A lone tyrosine, the only aromatic residue in the site, sits near one end of a long, leucine-rich helical surface on the target, an RNA polymerase sigma-70 region 4 domain-containing protein from Eubacteriales.

Target sequence: MKNRTETLEFLRSYQTQLHEARLLSEQLRELEEVVTRITPYLNQGVQVVRGPNLHKLEQSVERLEALRGELAQKLDAVAQAQARVVVAIELLEDERTRQMMRARYLLGKTWVEIGQMLDMDERWLRRQHARALERICVEEAHPEA

Starting 63-residue minibinder: MDVREEVRSDLRELRGIVRLLRRIAERLVRAAGGDAETVRELVDSIDELMDSVDKQVEVLPAA

Here is the predicted structure of the unmutated complex.
């Protein structure tokens, strides 16, 4: 349903944004390799970058600024997601349900891992998860209810 | 399982990504020579990101 889907996207947002930030680190490592190749004599005091490497140097600066902007956006998103997801989970009344939800949405554990960590069977997890989603969805619609 | 410690660990990982960004920027400053000002401004903005991540780690409540 539309409200269930939105609740899942919200709860997943911390891990999603964290994953996207990690993907930026891969792009940064690739950029570092490029920059290292176009500045091979930097440690020998040779500061002049000429010809094709000057163009690549200029492109590298532009790319780094873009990645900085993307990383800044992801850091903000991670902070916002962490704050809101933690609050939503901590408002759930049942401690075992809170433990399951923290493991799922803040620690990024699989349902198998959660069952093993918390000594809970799969039917119980599915039932409690469905109830938790309904509770969180209602709380966002009627925060005083 | 300590959720606060795991989130703190995640934030330290993000801090590491900002350090990588800064390392590349410093190399570009060294390579740029006379046109370092734009890249220097980039380093300053990266340092602001580092401060932001450090602040997020500090506001997490202790166990």
């Amino acid at each position: 349903m539309k409200n269930r889907t939105e609740t899942l996207e919200f709860l997943r947002s911390y891990q999603t944004q964290l994953h996207e930030a990690r993907l930026l680190s891969e792009q940064l490592r690739e950029l570092e390799e490029v920059v290292t190749r176009i500045t091979p004599y930097l440690n020998q005091g040779v500061q002049v970058v000429r010809g094709p490497n000057l163009h690549k140097l200029e492109q590298s600066v532009e790319r780094l600024e873009a990645l900085r902007g993307e990383l800044a956006q992801k850091l903000d998103a991670v902070a916002q997601a962490q704050a809101r997801v933690v609050v939503a989970i901590e408002l759930l009344e049942d401690e075992r349900t809170r433990q399951m939800m923290r493991a799922r949405y803040l620690l990024g554990k699989t349902w198998v891992e959660i069952g093993q960590m918390l000594d809970m069977d799969e039917r119980w997890l599915r039932r409690q998860h469905a109830r938790a989603l309904e509770r969180i969805c209602v709380e966002e619609a009627h925060p005083e209810a | 399982m300590d959720v606060r410690e795991e989130v703190r660990s995640d934030l330290r990982e993000l801090r590491g990504i900002v350090r990588l960004l800064r390392r590349i920027a410093e190399r570009l400053v060294r390579a740029a020579g006379g046109d370092a000002e734009t890249v220097r401004e980039l380093v300053d903005s990266i340092d602001e990101l580092m401060d932001s991540v450090d602040k997020q780690v500090e506001v997490l409540p202790a166990a």

The binder's first helix runs from that tyrosine, Tyr14, toward target Leu57, and its second returns along target Val61, Arg68 and Leu75. Every structure and outcome here is computed, and none has been confirmed by experiment. Each step mutates the best design so far, and only improvements are carried forward.

## Step 1: The middle of the first helix

Set against the starting design, the L21M, R23K, I24Y and A25M variant shows inferior predicted binding. Both methionines add packing, but binder Lys23 loses the salt bridge to target Glu32, and binder Tyr24 trades target Leu64 for Val35. The ring may fit poorly among these aliphatic side chains, though its effect is not isolated.

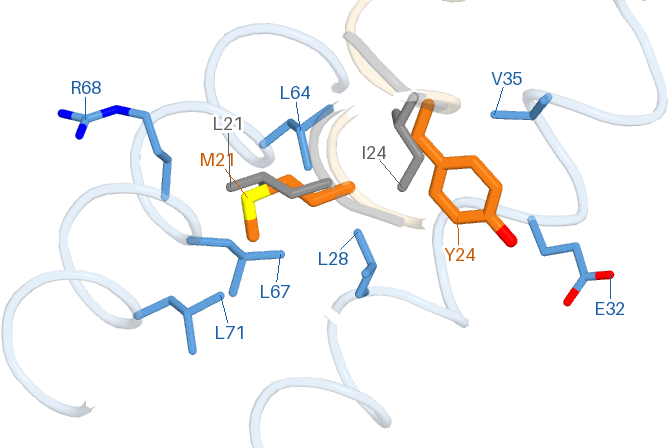
I24Y and L21M, with old side chains gray, new ones orange, and target residues including Leu28, Val35 and Leu64 blue. Each close-up shows one of several predicted models, with close polar atoms joined by dashes; the discussion ignores those that don't recur across predictions.

## Step 2: Positions 17, 21 and 28

Together, I17L, L21P and L28E strongly disfavor modelled binding, and the binder cannot be placed reliably. Binder Leu21 and Leu28 normally share a nonpolar surface around target Leu64. Proline plausibly distorts the helix, while glutamate would bury a charge.

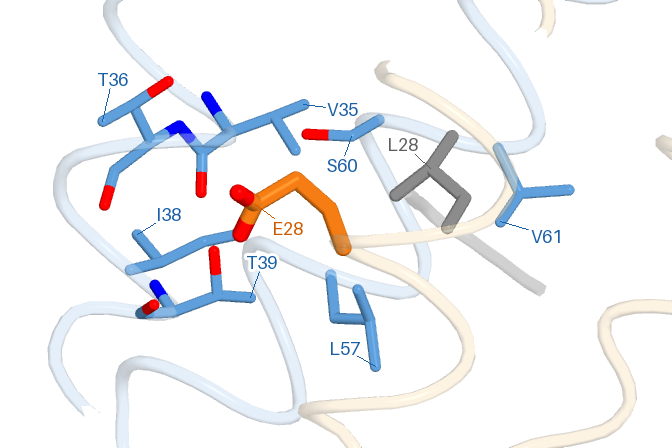
L28E, laid onto the earlier pose, near target Val35, Leu57 and Val61.

## Step 3: Exchanging acidic side chains

Under D10E, E13D, I24L and S45I, predicted affinity moves sharply downward. Binder Glu10 keeps the hydrogen bond to target Tyr14 but loses the salt bridge to target Arg22. Binder Asp13 still pairs with that arginine but no longer packs against it. Side-chain length may therefore matter even when charge is conserved.

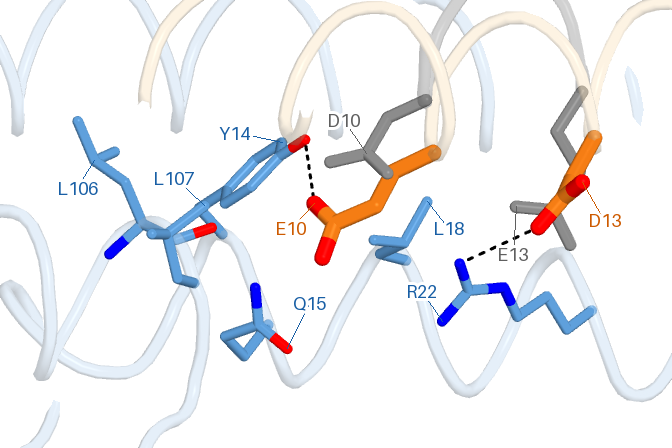
D10E and E13D beside target Tyr14, Leu18 and Arg22.

## Step 4: Charges and a proline

Engineered into the starting design, E13K, L14E, V18T and L42P greatly loosen predicted binding, leaving no dependable model of the complex. Binder Lys13 would face the like-charged target Arg22, and binder Glu14 the nonpolar target Leu18 and Leu75. Either could be responsible, as could proline in the second helix.

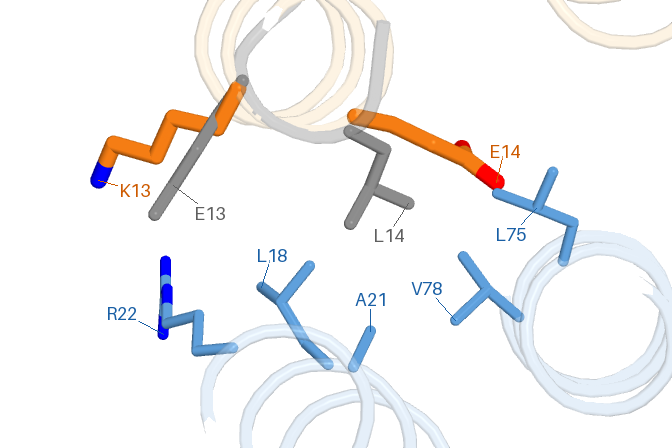
L14E and E13K, superimposed on the earlier pose, near target Leu18, Arg22 and Leu75.

## Step 5: Positions 18, 30 and 42

If the binder carries V18M, R30K and L42F, it is expected to bind less strongly. Binder Met18 settles against target Leu71 and Leu75, but binder Lys30 loses the hydrogen bond to target Asn43, and binder Phe42 leaves target Glu65. Binder Val39 also parts from target Val61, suggesting that the ring displaces the second helix.

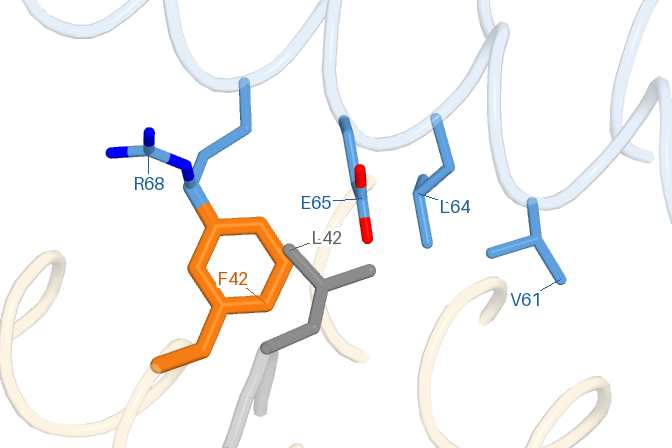
L42F beside target Val61, Leu64, Glu65 and Arg68.

## Step 6: Redistributing charge

Within the binder, V18R, R23Y, I46D and L60N greatly decrease computed affinity. Binder Tyr23 replaces the salt bridge to target Glu32 with packing, and binder Asp46 loses contact with target Arg68 despite their opposite charges. Binder Arg18 lies against target Leu75, so replacing nonpolar residues with charged ones is a likely cost.

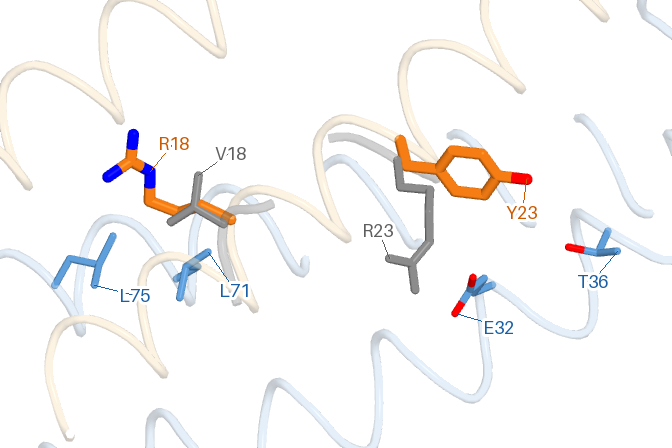
R23Y and V18R with target Glu32, Thr36, Leu71 and Leu75.

## Step 7: Positions 20, 21, 24 and 36

Compared with the starting design, the L20R, L21M, I24L and A36H variant shows superior predicted binding. Binder Arg20 retains packing on target Leu28 while adding hydrogen bonds to target Ser25 and taking over the salt bridge to target Glu32 from binder Arg23. The flexible binder Met21 extends to target Leu67 and Leu71, and binder Leu24 exchanges target Leu28 for Val35. Binder His36 makes no lasting contact.

Polar pairing and broader packing may both contribute. All four mutations are carried forward.

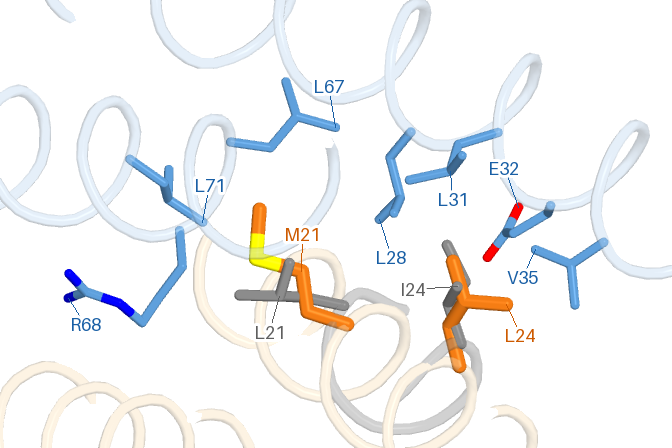
I24L and L21M among target Leu31, Val35, Leu67 and Leu71.

## Step 8: Along the first helix

The combination of L14W, L24H, R27M and A31P strongly disfavors predicted binding, and no trustworthy arrangement emerges. Methionine cannot reproduce the hydrogen bonds from binder Arg27 to target Thr39, and tryptophan may crowd target Leu18 and Ala21, but the causes cannot be separated.

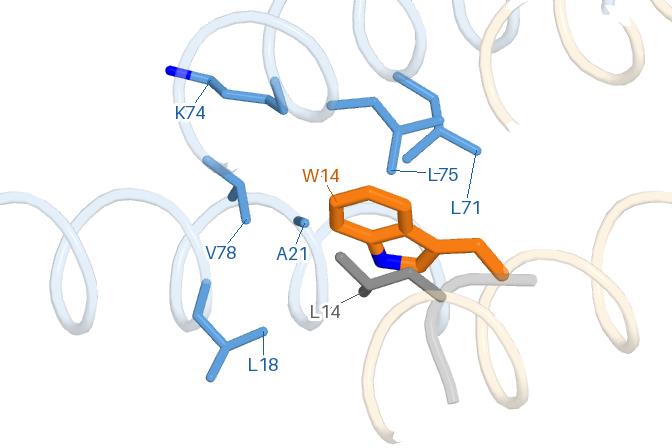
L14W, overlaid on the earlier pose, near target Leu18, Ala21 and Leu75.

## Step 9: Positions 31, 53 and 63

Under A31L, V53N and A63E, modelled affinity falls. Binder Leu31 rests on target Thr39 and Leu42 but gives up alanine's backbone hydrogen bond to target Val49. Binder Arg27 and Arg30 both leave target Leu42, suggesting that added bulk disturbs the fit beside this target loop.

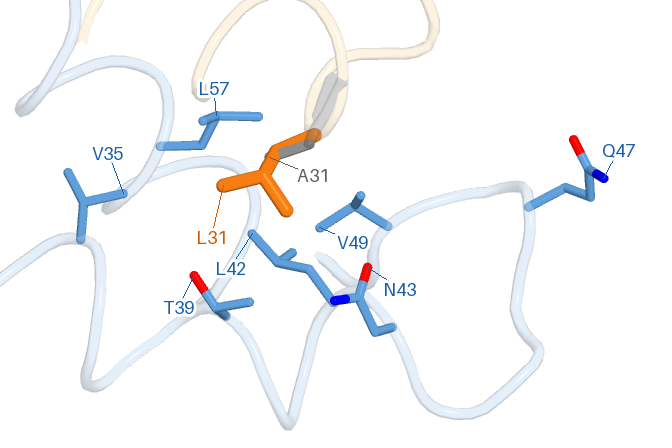
A31L beside target Thr39, Leu42 and Val49.

## Step 10: Prolines and a valine

Introduced into the best design so far, V18P, L28V and A31P loosen predicted binding. The shorter binder Val28 no longer reaches target Ser60, and binder Pro31 loses the backbone bond to target Val49. The hydrogen bond from binder Asp10 to target Tyr14 also disappears, perhaps because the prolines distort the helix.

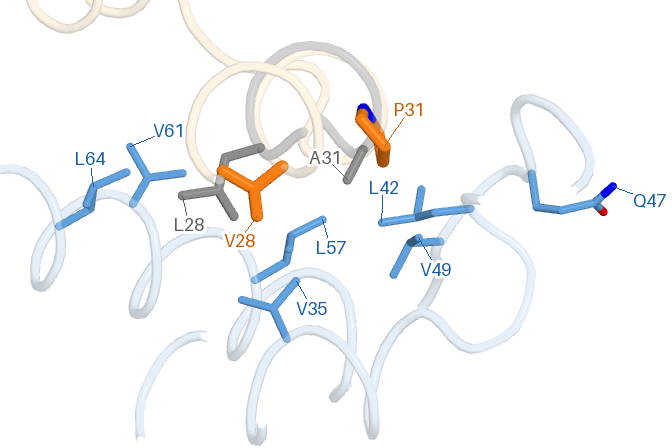
L28V and A31P near target Val35, Leu42, Val49 and Leu57.

## Step 11: Positions 28, 42 and 61

With L28I, L42W and P61H, the binder is expected to bind far less strongly. Binder Ile28 loses target Ser60, and binder His61 loses target Gln82. Binder Trp42 gains a hydrogen bond to target Glu65, yet binder Ile17 and Ser45 separate from target Leu71 and Arg68, respectively. The large ring may unsettle the surrounding packing.

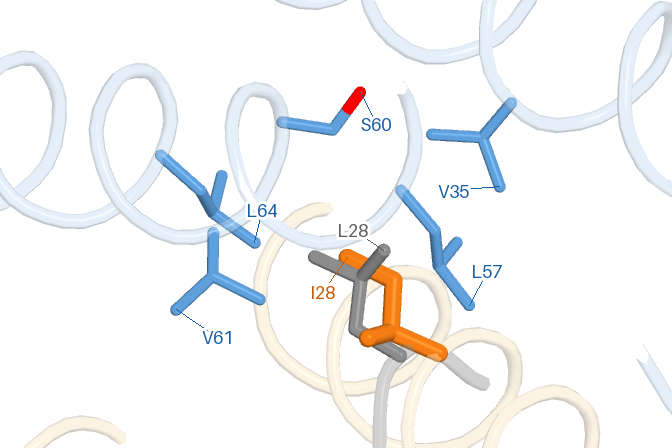
L28I among target Val35, Leu57, Ser60 and Val61.

## Step 12: Positions 6, 27, 32 and 56

The mutations E6D, R27K, A32W and Q56A leave computed affinity essentially unaltered and are not kept. Binder Trp32 spreads over target Leu54, Leu57, Glu58 and Val61, while binder Lys27 shifts hydrogen bonding from target Thr39 to Thr36, and binder Ala56 loses target Ala79. Gains and losses may cancel.

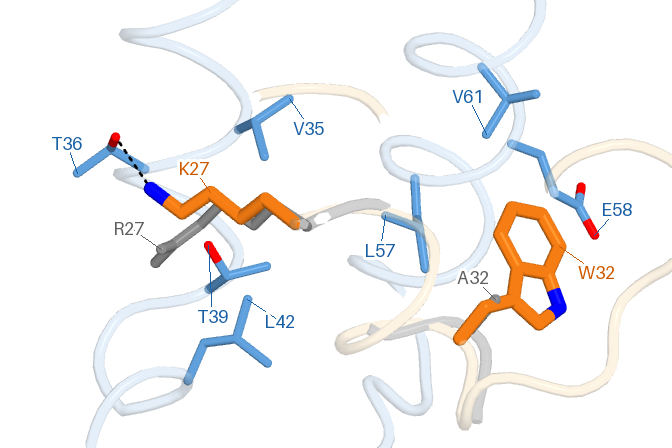
R27K and A32W with target Thr36, Thr39, Leu57 and Glu58.

## Step 13: The edges of the interface

Set against the best design so far, the A32I, Q56Y, L60H and A63Y variant is about equal in predicted binding and is set aside. Binder Ile32 reaches target Leu54, binder Tyr56 adds target Leu75 and Asp76, and binder Tyr63 meets target Arg102. The contacts do not explain why this extra packing brings no gain.

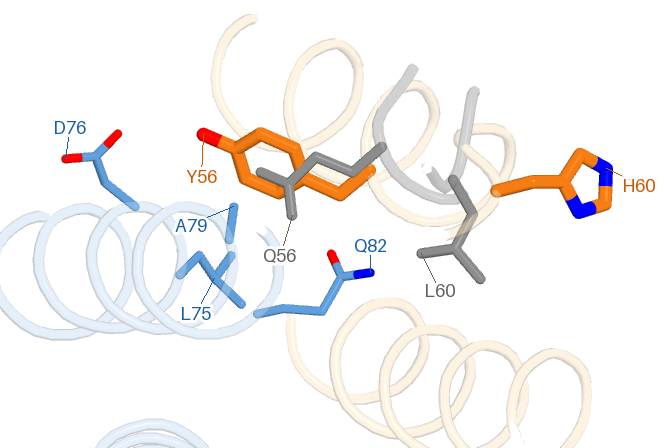
Q56Y and L60H near target Leu75, Asp76, Ala79 and Gln82.

## Step 14: Positions 17, 32 and 42

Together, I17H, A32Q and L42V disfavor modelled binding. Binder His17 keeps target Ser25 but loses target Leu71, and binder Val42 no longer reaches target Glu65. Binder Arg20 also loses its bond to the backbone of target Ser25. The more polar histidine and shorter valine probably cover this surface less well.

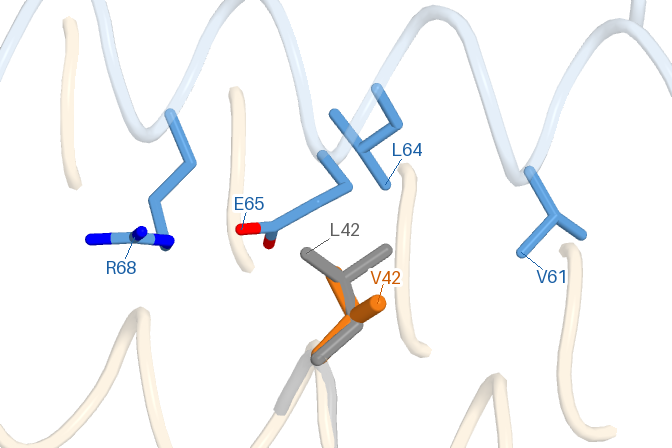
L42V beside target Val61, Leu64, Glu65 and Arg68.

## Step 15: Nonpolar exchanges

Under V7F, V39A and L60I, predicted affinity moves upward. Where binder Val7 meets only target Gln82, the phenylalanine also reaches target Tyr14 and Ala79. Binder Ala39 retains target Val61, binder Ile60 has no stable contact, and binder His36 now hydrogen-bonds to target Glu58. Aromatic packing against the tyrosine is a plausible explanation, though it is not tested alone. All three mutations are carried forward.

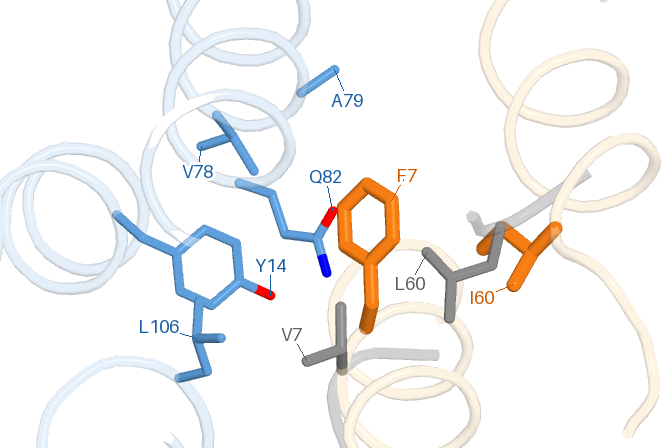
V7F and L60I with target Tyr14, Ala79 and Gln82.

## Step 16: Positions 30, 33, 38 and 46

Engineered into the best design so far, R30Q, G33A, T38E and I46L roughly preserve predicted binding and are not retained. The backbone of binder Gln30 bonds to target Gln47, while binder Ala31 switches its backbone partner from target Val49 to Val48. Binder Leu46 still rests on target Arg68. The target loop appears to accept alternative pairings.

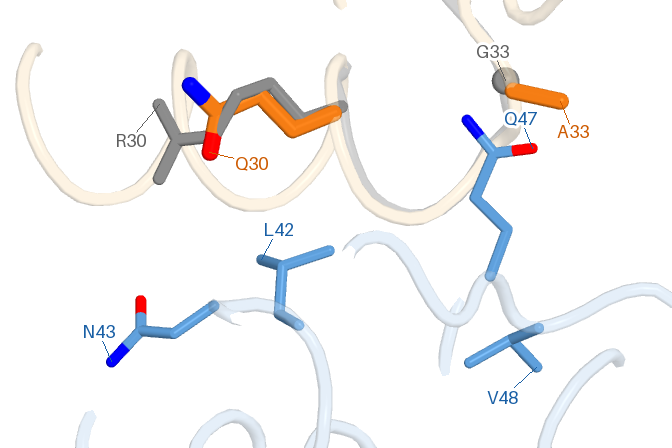
R30Q and G33A near target Leu42, Asn43, Gln47 and Val48.

## Step 17: An aspartate and tryptophans

Within the binder, M21D, A31W and S45W greatly decrease predicted affinity, and its placement becomes uncertain. Aspartate would put a charge where binder Met21 lies among target leucines, and tryptophan may overfill the space held by binder Ala31.

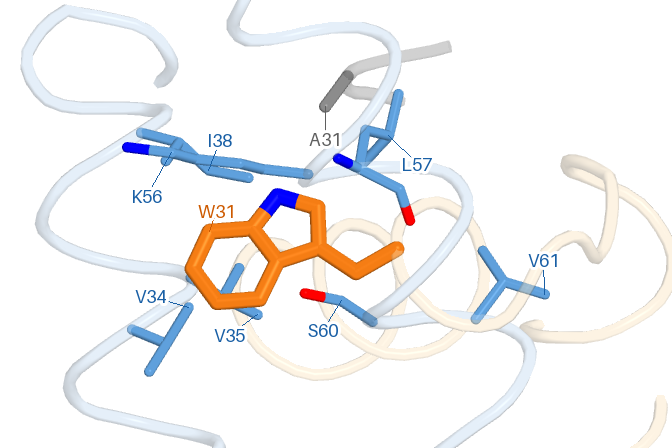
A31W, laid onto the earlier pose, near target Val35, Ile38 and Leu57.

## What the target wants from a binder

The best design overall comes from step 15 and carries V7F, L20R, L21M, I24L, A36H, V39A and L60I.

Final sequence: MDVREEFRSDLRELRGIVRRMRRLAERLVRAAGGDHETARELVDSIDELMDSVDKQVEVIPAA

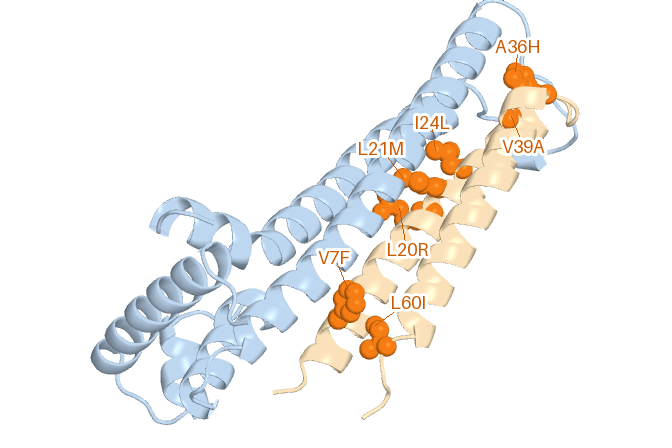
The final complex, with the target pale blue, the binder pale orange and side chains that differ from the start as orange spheres.

Because mutations always come in groups, preferences at single positions remain inferences. The predictions favor an aliphatic stripe of binder Leu14, Ile17, Met21, Leu24 and Leu28, supported by Leu42, Ile46 and Leu49 on the second helix. They also favor an aromatic ring at binder position 7 beside target Tyr14, and a small alanine at binder position 31 beside the target loop.

Along the borders, the favored side chains are polar: binder Asp10 and Glu13 for target Arg22, binder Arg20 for target Ser25 and Glu32, and a long, basic hydrogen-bond donor at binder position 27.

The predictions weigh against charges within the stripe, prolines in the helices, rings at binder positions 14, 17, 24 and 42, and bulk at position 31. Extra packing at the periphery brings no evident predicted benefit.